Reading mutations in a minibinder against a bacterial InsH transposase protein

The target is a bacterial transposase InsH N-terminal domain-containing protein, possibly a single domain of it: MYRTEDKTQLSFEDFYLPFGGKLNPNNRWVQLADLIPWEDLEAEYASQFAIESGQGAPAIRFRTALGALIIKEKLGITDEETVEQIRETPYLQYLIGMQGYQDETPFDPSMMVHFRKRISMDMITHANELIIAEERKKKLKMIRKLKKKKILR

The starting design is a 74-residue minibinder: SKMDGLSKKERKEFIKRLEVREELLLKGNAQLIDFVIDDKNAGGKGDPKKDEARFERIKAFINAVAQATKELLA

The predicted pose of the binder on its target:
């Protein structure tokens, strides 16, 4: 069964740390989380899976599933180690959409098989296309700003 | 479909080929993320020719894997 969460993306500044402080905005996992258009991708899946399933137990969130796959690939580790790294690392818990640090496994390692089935190759391709398109938009916006400065002179 | 008429052994090998392509798409994602973060952190002080070549290689890899995946499933 598939469920969508609140459409507001989690801010790294609001992530709960048990001894106070804030996540470092320059940490690679915070920067990575900012690159993924989680809401657009989740909304797309919600529109594609609007068929009612009627299941009693809530599905694991899309961000959690995709985030776990990204972590496994970036670190080059096993399914079991992926779960352990997320349990031990506040930045990885933030990446998969948790609201604050909890010293608990986020899911059983066997769920990684289900994430790979749930996150289709088309979805990964689309995520890559959105990141590429956003990077091109930033370059074009910078070029337009430079041209406007020349015109105003 | 490509699975029609395949033996049990052949179907397992086909599924493994699909899994490899999914891993390659995730590798492309990781390289793209690394590039965008590196470019942001450089603050415009990088080598524009090298940066463009790196970005184009990453895009070509992602596109090639995506195309190979579509052909495998066709």
């Amino acid at each position: 069964m598939y469920r969508t969460e609140d459409k507001t993306q989690l801010s790294f500044e609001d992530f709960y740390l048990p001894f106070g402080g804030k996540l470092n905005p320059n940490n690679r996992w915070v920067q990575l989380a900012d690159l993924i258009p989680w809401e657009d991708l989740e909304a797309e899946y919600a529109s594609q899976f609007a068929i009612e399933s009627g299941q009693g137990a809530p599905a694991i969130r899309f961000r959690t599933a995709l985030g776990a796959l990204i972590i496994k690939e970036k670190l080059g580790i096993t399914d079991e180690e992926t779960v352990e790294q997320i349990r031990e690392t506040p930045y990885l818990q933030y990446l998969i959409g948790m609201q604050g640090y909890q010293d608990e496994t986020p899911f059983d390692p066997s769920m990684m098989v289900h994430f790979r089935k749930r996150i289709s190759m088309d979805m990964i391709t689309h995520a890559n296309e959105l990141i590429i398109a956003e990077e091109r938009k930033k370059k074009l916006k910078m070029i337009r700003k430079l041209k406007k400065k020349k015109i105003l002179r | 479909s490509k699975m029609d008429g395949l033996s049990k052994k052949e179907r397992k090998e086909f599924i493994k080929r699909l899994e490899v392509r999914e891993e390659l798409l995730l590798k492309g994602n990781a390289q793209l993320i690394d590039f965008v973060i590196d470019d942001k952190n450089a603050g415009g002080k990088g080598d524009p020719k090298k940066d463009e070549a790196r970005f184009e290689r990453i895009k070509a890899f992602i596109n090639a894997v995506a195309q190979a995946t579509k052909e495998l499933l066709a």

The site is mostly helical. The target offers hydrophobic side chains such as L32, L35, L69, M121, I124, I131 and I132, alongside polar Q31 and N128 and charged E73, K74, E135, R136 and K139. The binder's first helix makes most of the contacts, and its second helix adds the rest. All structures and outcomes here are computed by comparing predicted interfaces, and none is measured.

The first mutant is L to A at position 32 of the binder, where the first-helix leucine rests against target N128, I131 and I132. Predicted affinity is far lower than for the start, and no reliable binding mode emerges. Alanine is probably too short to cover the two isoleucines.

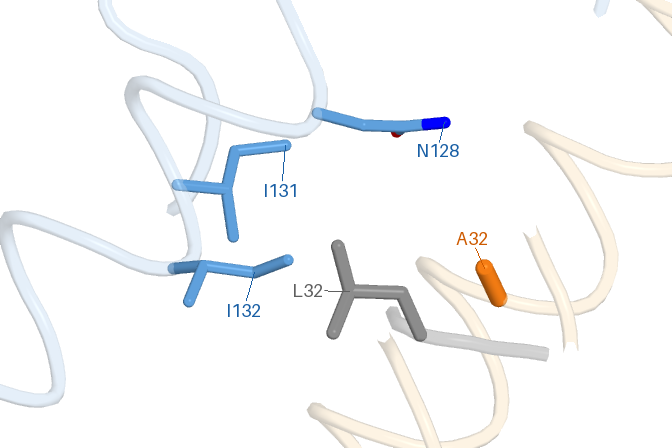
L to A at position 32, with the old side chain in gray, the new one in orange, and target N128, I131 and I132 in blue. These views use one predicted model apiece and draw its polar contacts as dashes; the discussion ignores those that don't recur across predictions.

L to Y at position 26 changes a first-helix leucine that touches target L69, E73 and I124. This ranks far below the start, with the binder's placement uncertain. A rigid ring with a polar tip may not fit the space that leucine fills.

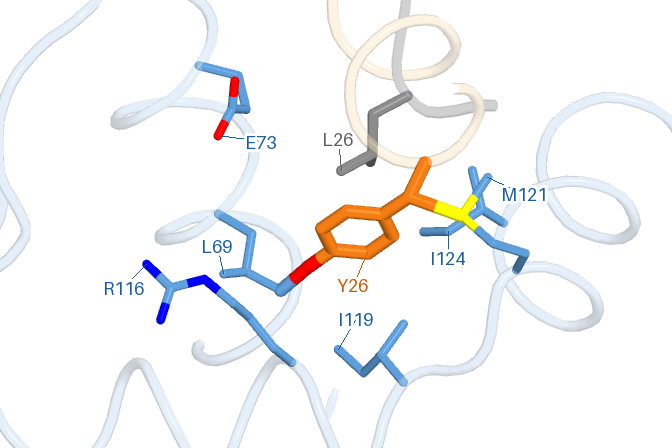
L to Y at position 26, near target L69, E73, M121 and I124.

Next come E to L at position 22 and L to I at position 25. Both original residues lie on the first helix against target M121 and I124. The pair gives a large predicted loss relative to the start. There is no trustworthy complex to inspect, so the contacts cannot explain it.

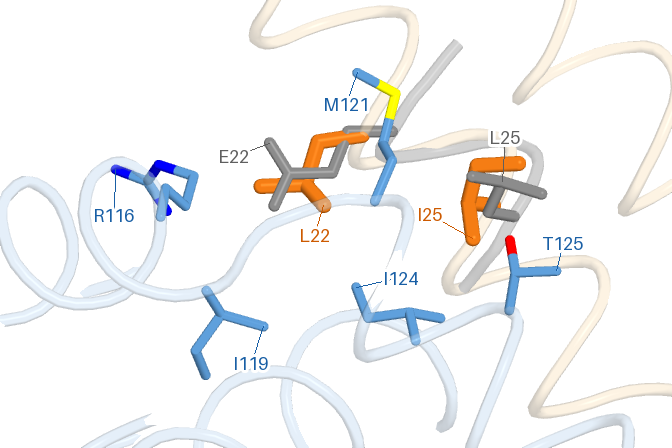
E to L at position 22 and L to I at position 25, near target M121, I124 and T125.

L to Y at position 32 is paired with V to M at position 36. The leucine covers target N128, I131 and I132, while the valine, one turn along, meets target L35 and E135. The mutant scores far below the start and has no dependable placement. Either larger side chain could be crowding the interface.

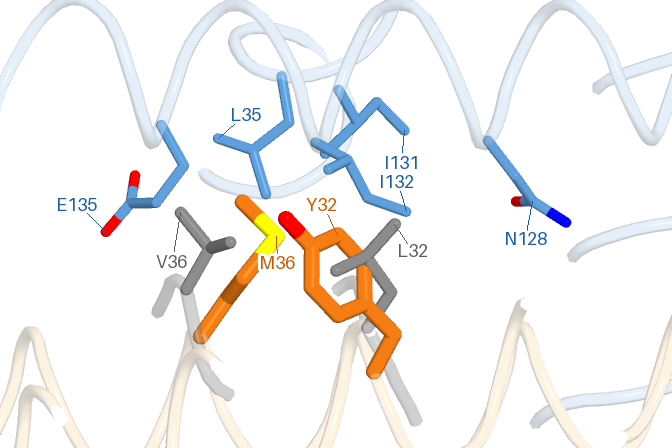
L to Y at position 32 and V to M at position 36, overlaid on the earlier pose with target L35, N128, I131, I132 and E135.

On the second helix, F to K at position 55 comes with T to I at position 69. Binder F55 leans on target I132 and E135, and binder T69 on target M121. Predicted affinity falls far below that of the start, leaving the binding mode unresolved. Lysine might in principle pair with target E135, but losing the aromatic cover over target I132 plausibly costs more. Position 69 could also contribute.

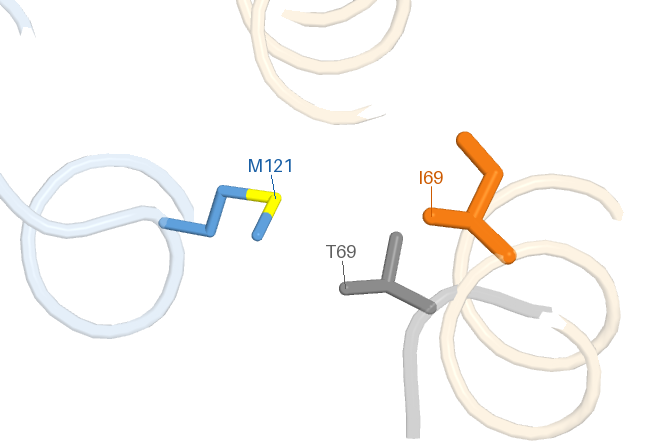
T to I at position 69, overlaid on the earlier pose beside target M121.

Back on the first helix, the mutations are L to V at position 18 and L to F at position 25. Both leucines touch target M121, and the second also reaches target I124. The result is a large predicted loss, with no reliable complex, so the start remains the best design so far. Shrinking one side chain while enlarging the other may spoil the fit around the methionine, even though both stay hydrophobic.

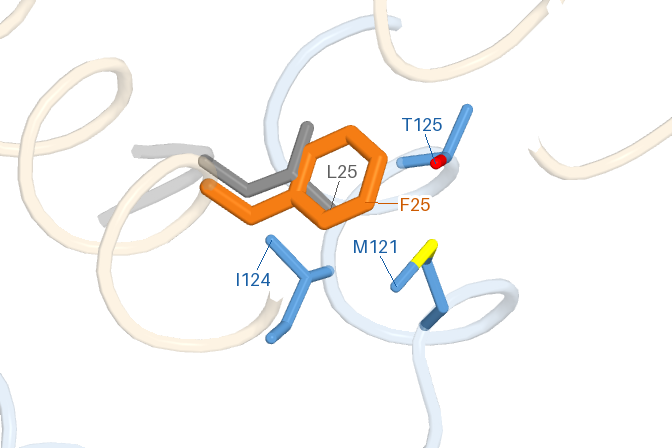
L to F at position 25, with target M121, I124 and T125.

D to K at position 39 reverses the charge of a first-helix aspartate that sits close to target E135. Predicted affinity is higher than for the start. The lysine forms a salt bridge with that glutamate, so the likely reason is that a repulsion becomes an attraction. This mutant is now the best design so far, and K39 is carried forward.

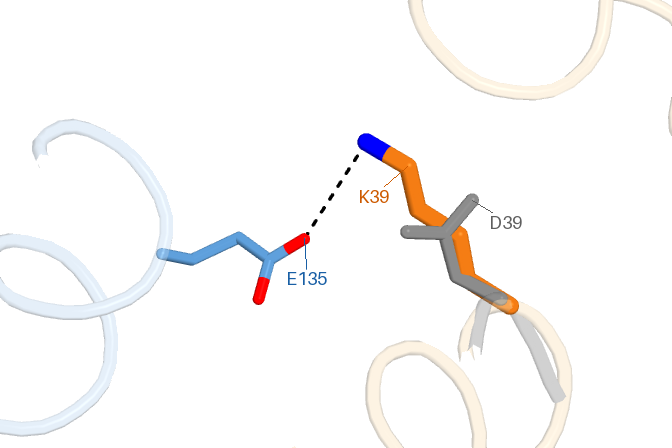
D to K at position 39, beside target E135.

E to D at position 22 is combined with E to R at position 23. In the current design, binder E22 contacts target R116, M121 and I124, while binder E23 only grazes target E73. The mutant ranks far lower than the best design so far. Binder D22 keeps just the methionine contact, binder R23 forms no salt bridge with target E73, and the backbone of binder L25 loses a hydrogen bond to target N128. The pair seems to give up contacts without gaining a useful charge pair.

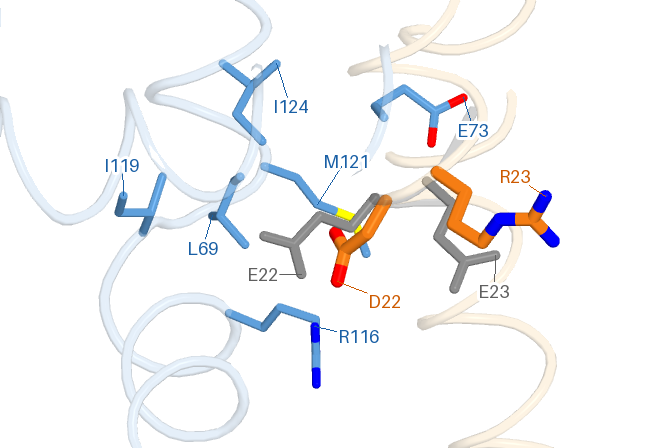
E to D at position 22 and E to R at position 23, near target E73, R116, M121 and I124.

K to L at position 27 and I to K at position 33 both alter the first helix. Binder K27 makes a salt bridge with target E73, and binder I33 nestles against target L32 and L35. This scores far below the best design so far, and the binder cannot be placed with confidence. Removing a charge pair and pushing a charge into a hydrophobic patch are both plausible causes.

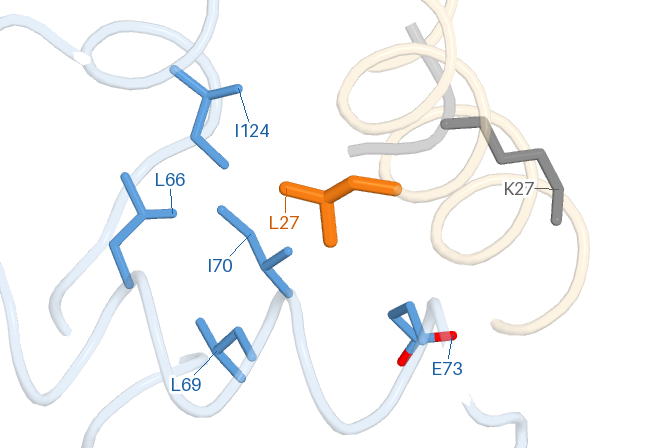
K to L at position 27, near target L69, I70 and E73.

L to V at position 32 comes with I to T at position 62. The leucine lies across target N128, I131 and I132, and the second-helix isoleucine also meets target N128. Predicted affinity is much lower than for the best design so far, with no convincing binding mode. Both replacements offer less hydrophobic surface. Alanine, tyrosine and valine at binder position 32 all accompany large losses, which suggests that leucine's shape matters, although only alanine is tested alone.

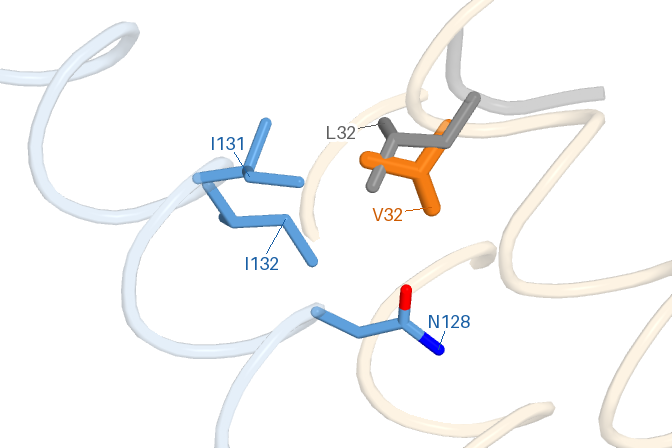
L to V at position 32, with target N128, I131 and I132.

D to E at position 34 lengthens a first-helix side chain that forms a salt bridge with target K74. Against the best design so far, the predicted loss is large. The glutamate only brushes the lysine, and the bridge is gone. This pairing apparently depends on geometry as well as charge, so one extra methylene is enough to disrupt it.

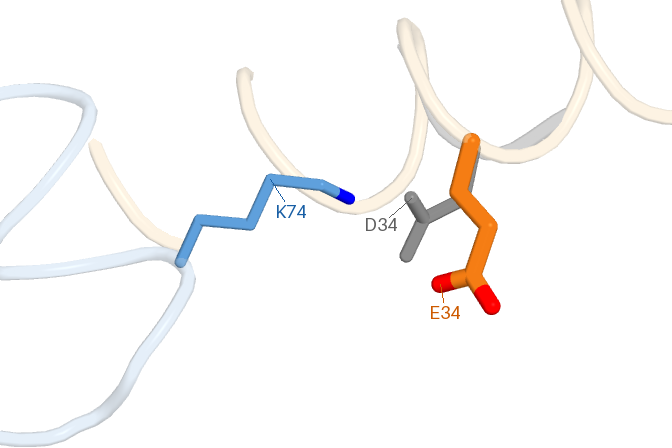
D to E at position 34, beside target K74.

A to V at position 30 is joined by K to I at position 59. The first-helix alanine hardly reaches target E73 and K74, and the second-helix lysine lies against target I132. The mutant ranks higher than the best design so far, and both mutations are kept. Binder V30 now sits against target E73 and K74, binder I59 retains target I132, and binder I33 picks up target I70. Better filling and a more hydrophobic partner for target I132 could each help. The gain comes even though binder E22 loses target R116 and the binder L25 backbone loses its hydrogen bond to target N128, so neither contact looks essential.

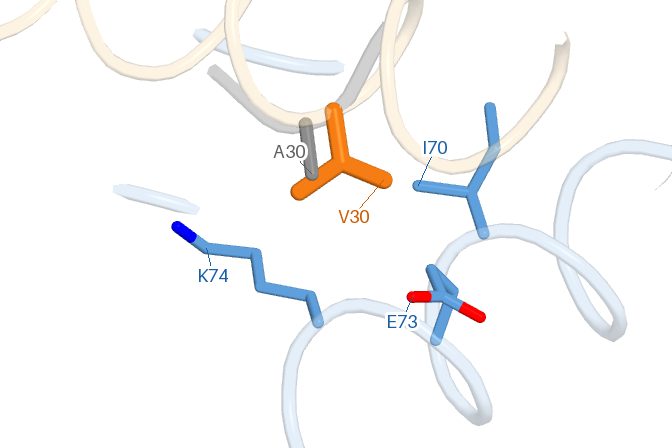
A to V at position 30, with target I70, E73 and K74.

E to I at position 22 is tried with N to H at position 41. The glutamate touches target M121 and I124, and the asparagine, further along the first helix, hydrogen-bonds to target Q31. Predicted affinity is lower than for the best design so far. The histidine preserves the hydrogen bond, while the isoleucine contacts only target M121. These small contact changes do not clearly explain the loss.

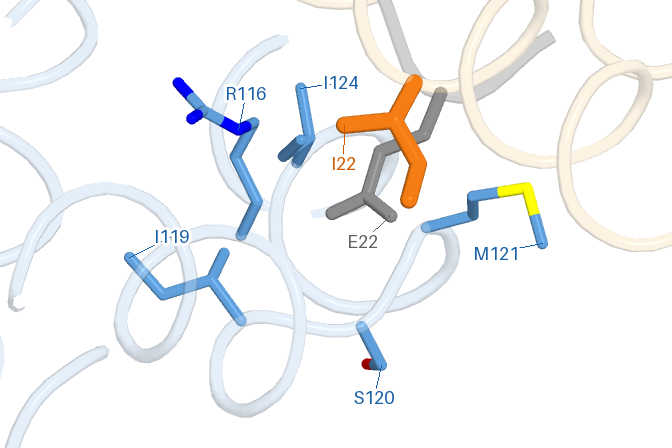
E to I at position 22, near target R116, M121 and I124.

E to S at position 22 and L to I at position 25 revisit the two residues facing target M121 and I124. The mutant ranks about level with the best design so far and is not carried forward. The isoleucine keeps both contacts and the serine keeps only target M121, so losing target I124 from position 22 need not be costly. The earlier loss with isoleucine at position 25 may therefore owe more to leucine at position 22, though the background design differs.

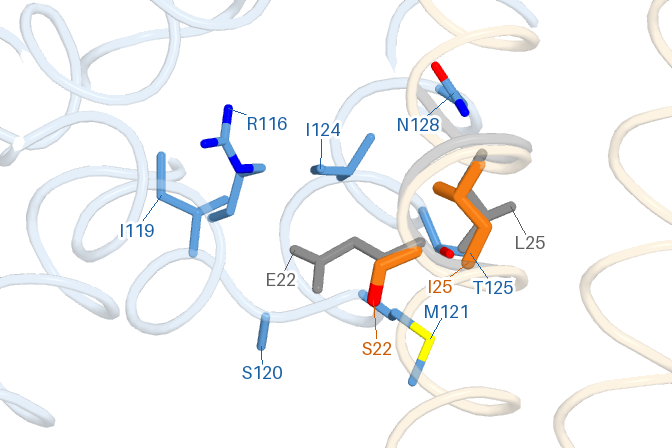
E to S at position 22 and L to I at position 25, near target M121, I124, T125 and N128.

E to V at position 22 is paired with I to S at position 62, replacing residues that touch target M121 and I124, and target N128, respectively. It scores below the best design so far. The valine keeps only target M121, the serine scarcely reaches target N128, and binder I33 loses target I70. Target R28 gains salt bridges from binder D34 and D38 and a contact from binder I37, and binder E23 no longer sits close to the like charge of target E73. Those changes apparently fail to offset the thinner packing.

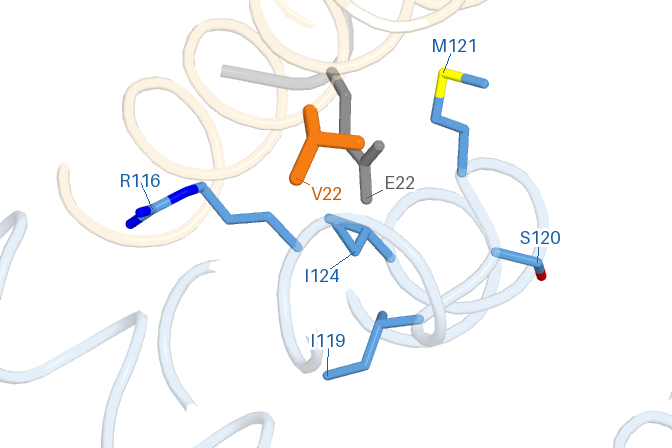
E to V at position 22, near target R116, M121 and I124.

R to L at position 21 comes with A to V at position 66. The first-helix arginine only skims target M121, and the second-helix alanine has no consistent target contact. This is a predicted gain over the best design so far, and both mutations are kept. The leucine settles against target M121 and the valine lightly touches target T125, while binder E22 loses target I124. Extra hydrophobic cover around the methionine is a likely reason, though neither mutation is tested alone.

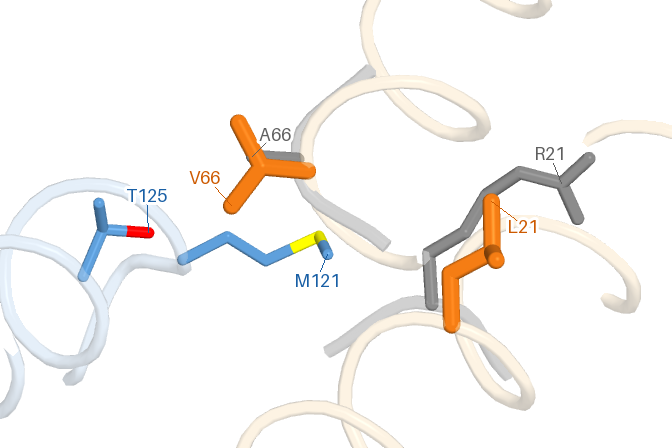
R to L at position 21 and A to V at position 66, with target M121 and T125.

That mutant is the best overall, ranking far above the start with a confidently predicted interface. It carries L21, V30, K39, I59 and V66, and its sequence is: SKMDGLSKKERKEFIKRLEVLEELLLKGNVQLIDFVIDKKNAGGKGDPKKDEARFERIIAFINAVVQATKELLA

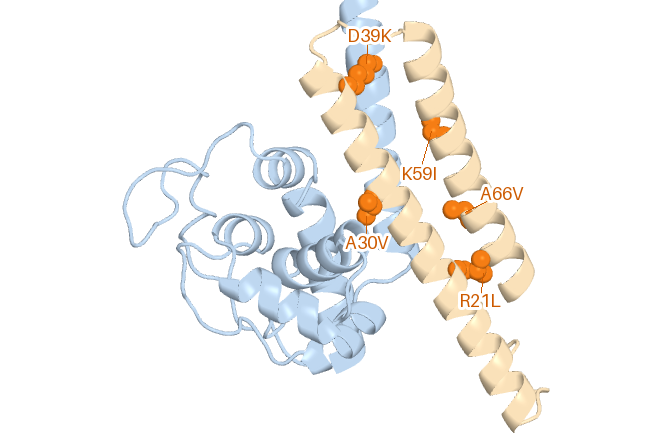
The final complex, with the target in pale blue, the binder in pale orange, and side chains that differ from the start as orange spheres.

For this target, the predictions favor a closely fitted hydrophobic face on the first helix. Binder L21 and L25 cover target M121, binder L26 meets target L69, binder V30 rests against target E73 and K74, and binder L32 lies on target N128, I131 and I132. Binder I33 sits among target L32, L35, I36 and I70. From the second helix, binder F55 and I59 cover target I132, and binder I62 meets target N128. Much of the support for these choices comes from paired mutations, with the leucines at binder positions 26 and 32 tested most directly.

Around that face, the predictions favor complementary charges of the right reach, most clearly binder D34 opposite target K74 and binder K39 opposite target E135. The final model also keeps salt bridges from binder K27 to target E73 and from binder E52 to target K139. They disfavor shrinking binder L32, putting tyrosine at position 26, lengthening D34, or leaving aspartate at position 39. More tentatively, they argue against lysine at binder positions 33 and 55, small polar residues at position 62, and hydrophobic residues at position 22, where glutamate or serine appears acceptable.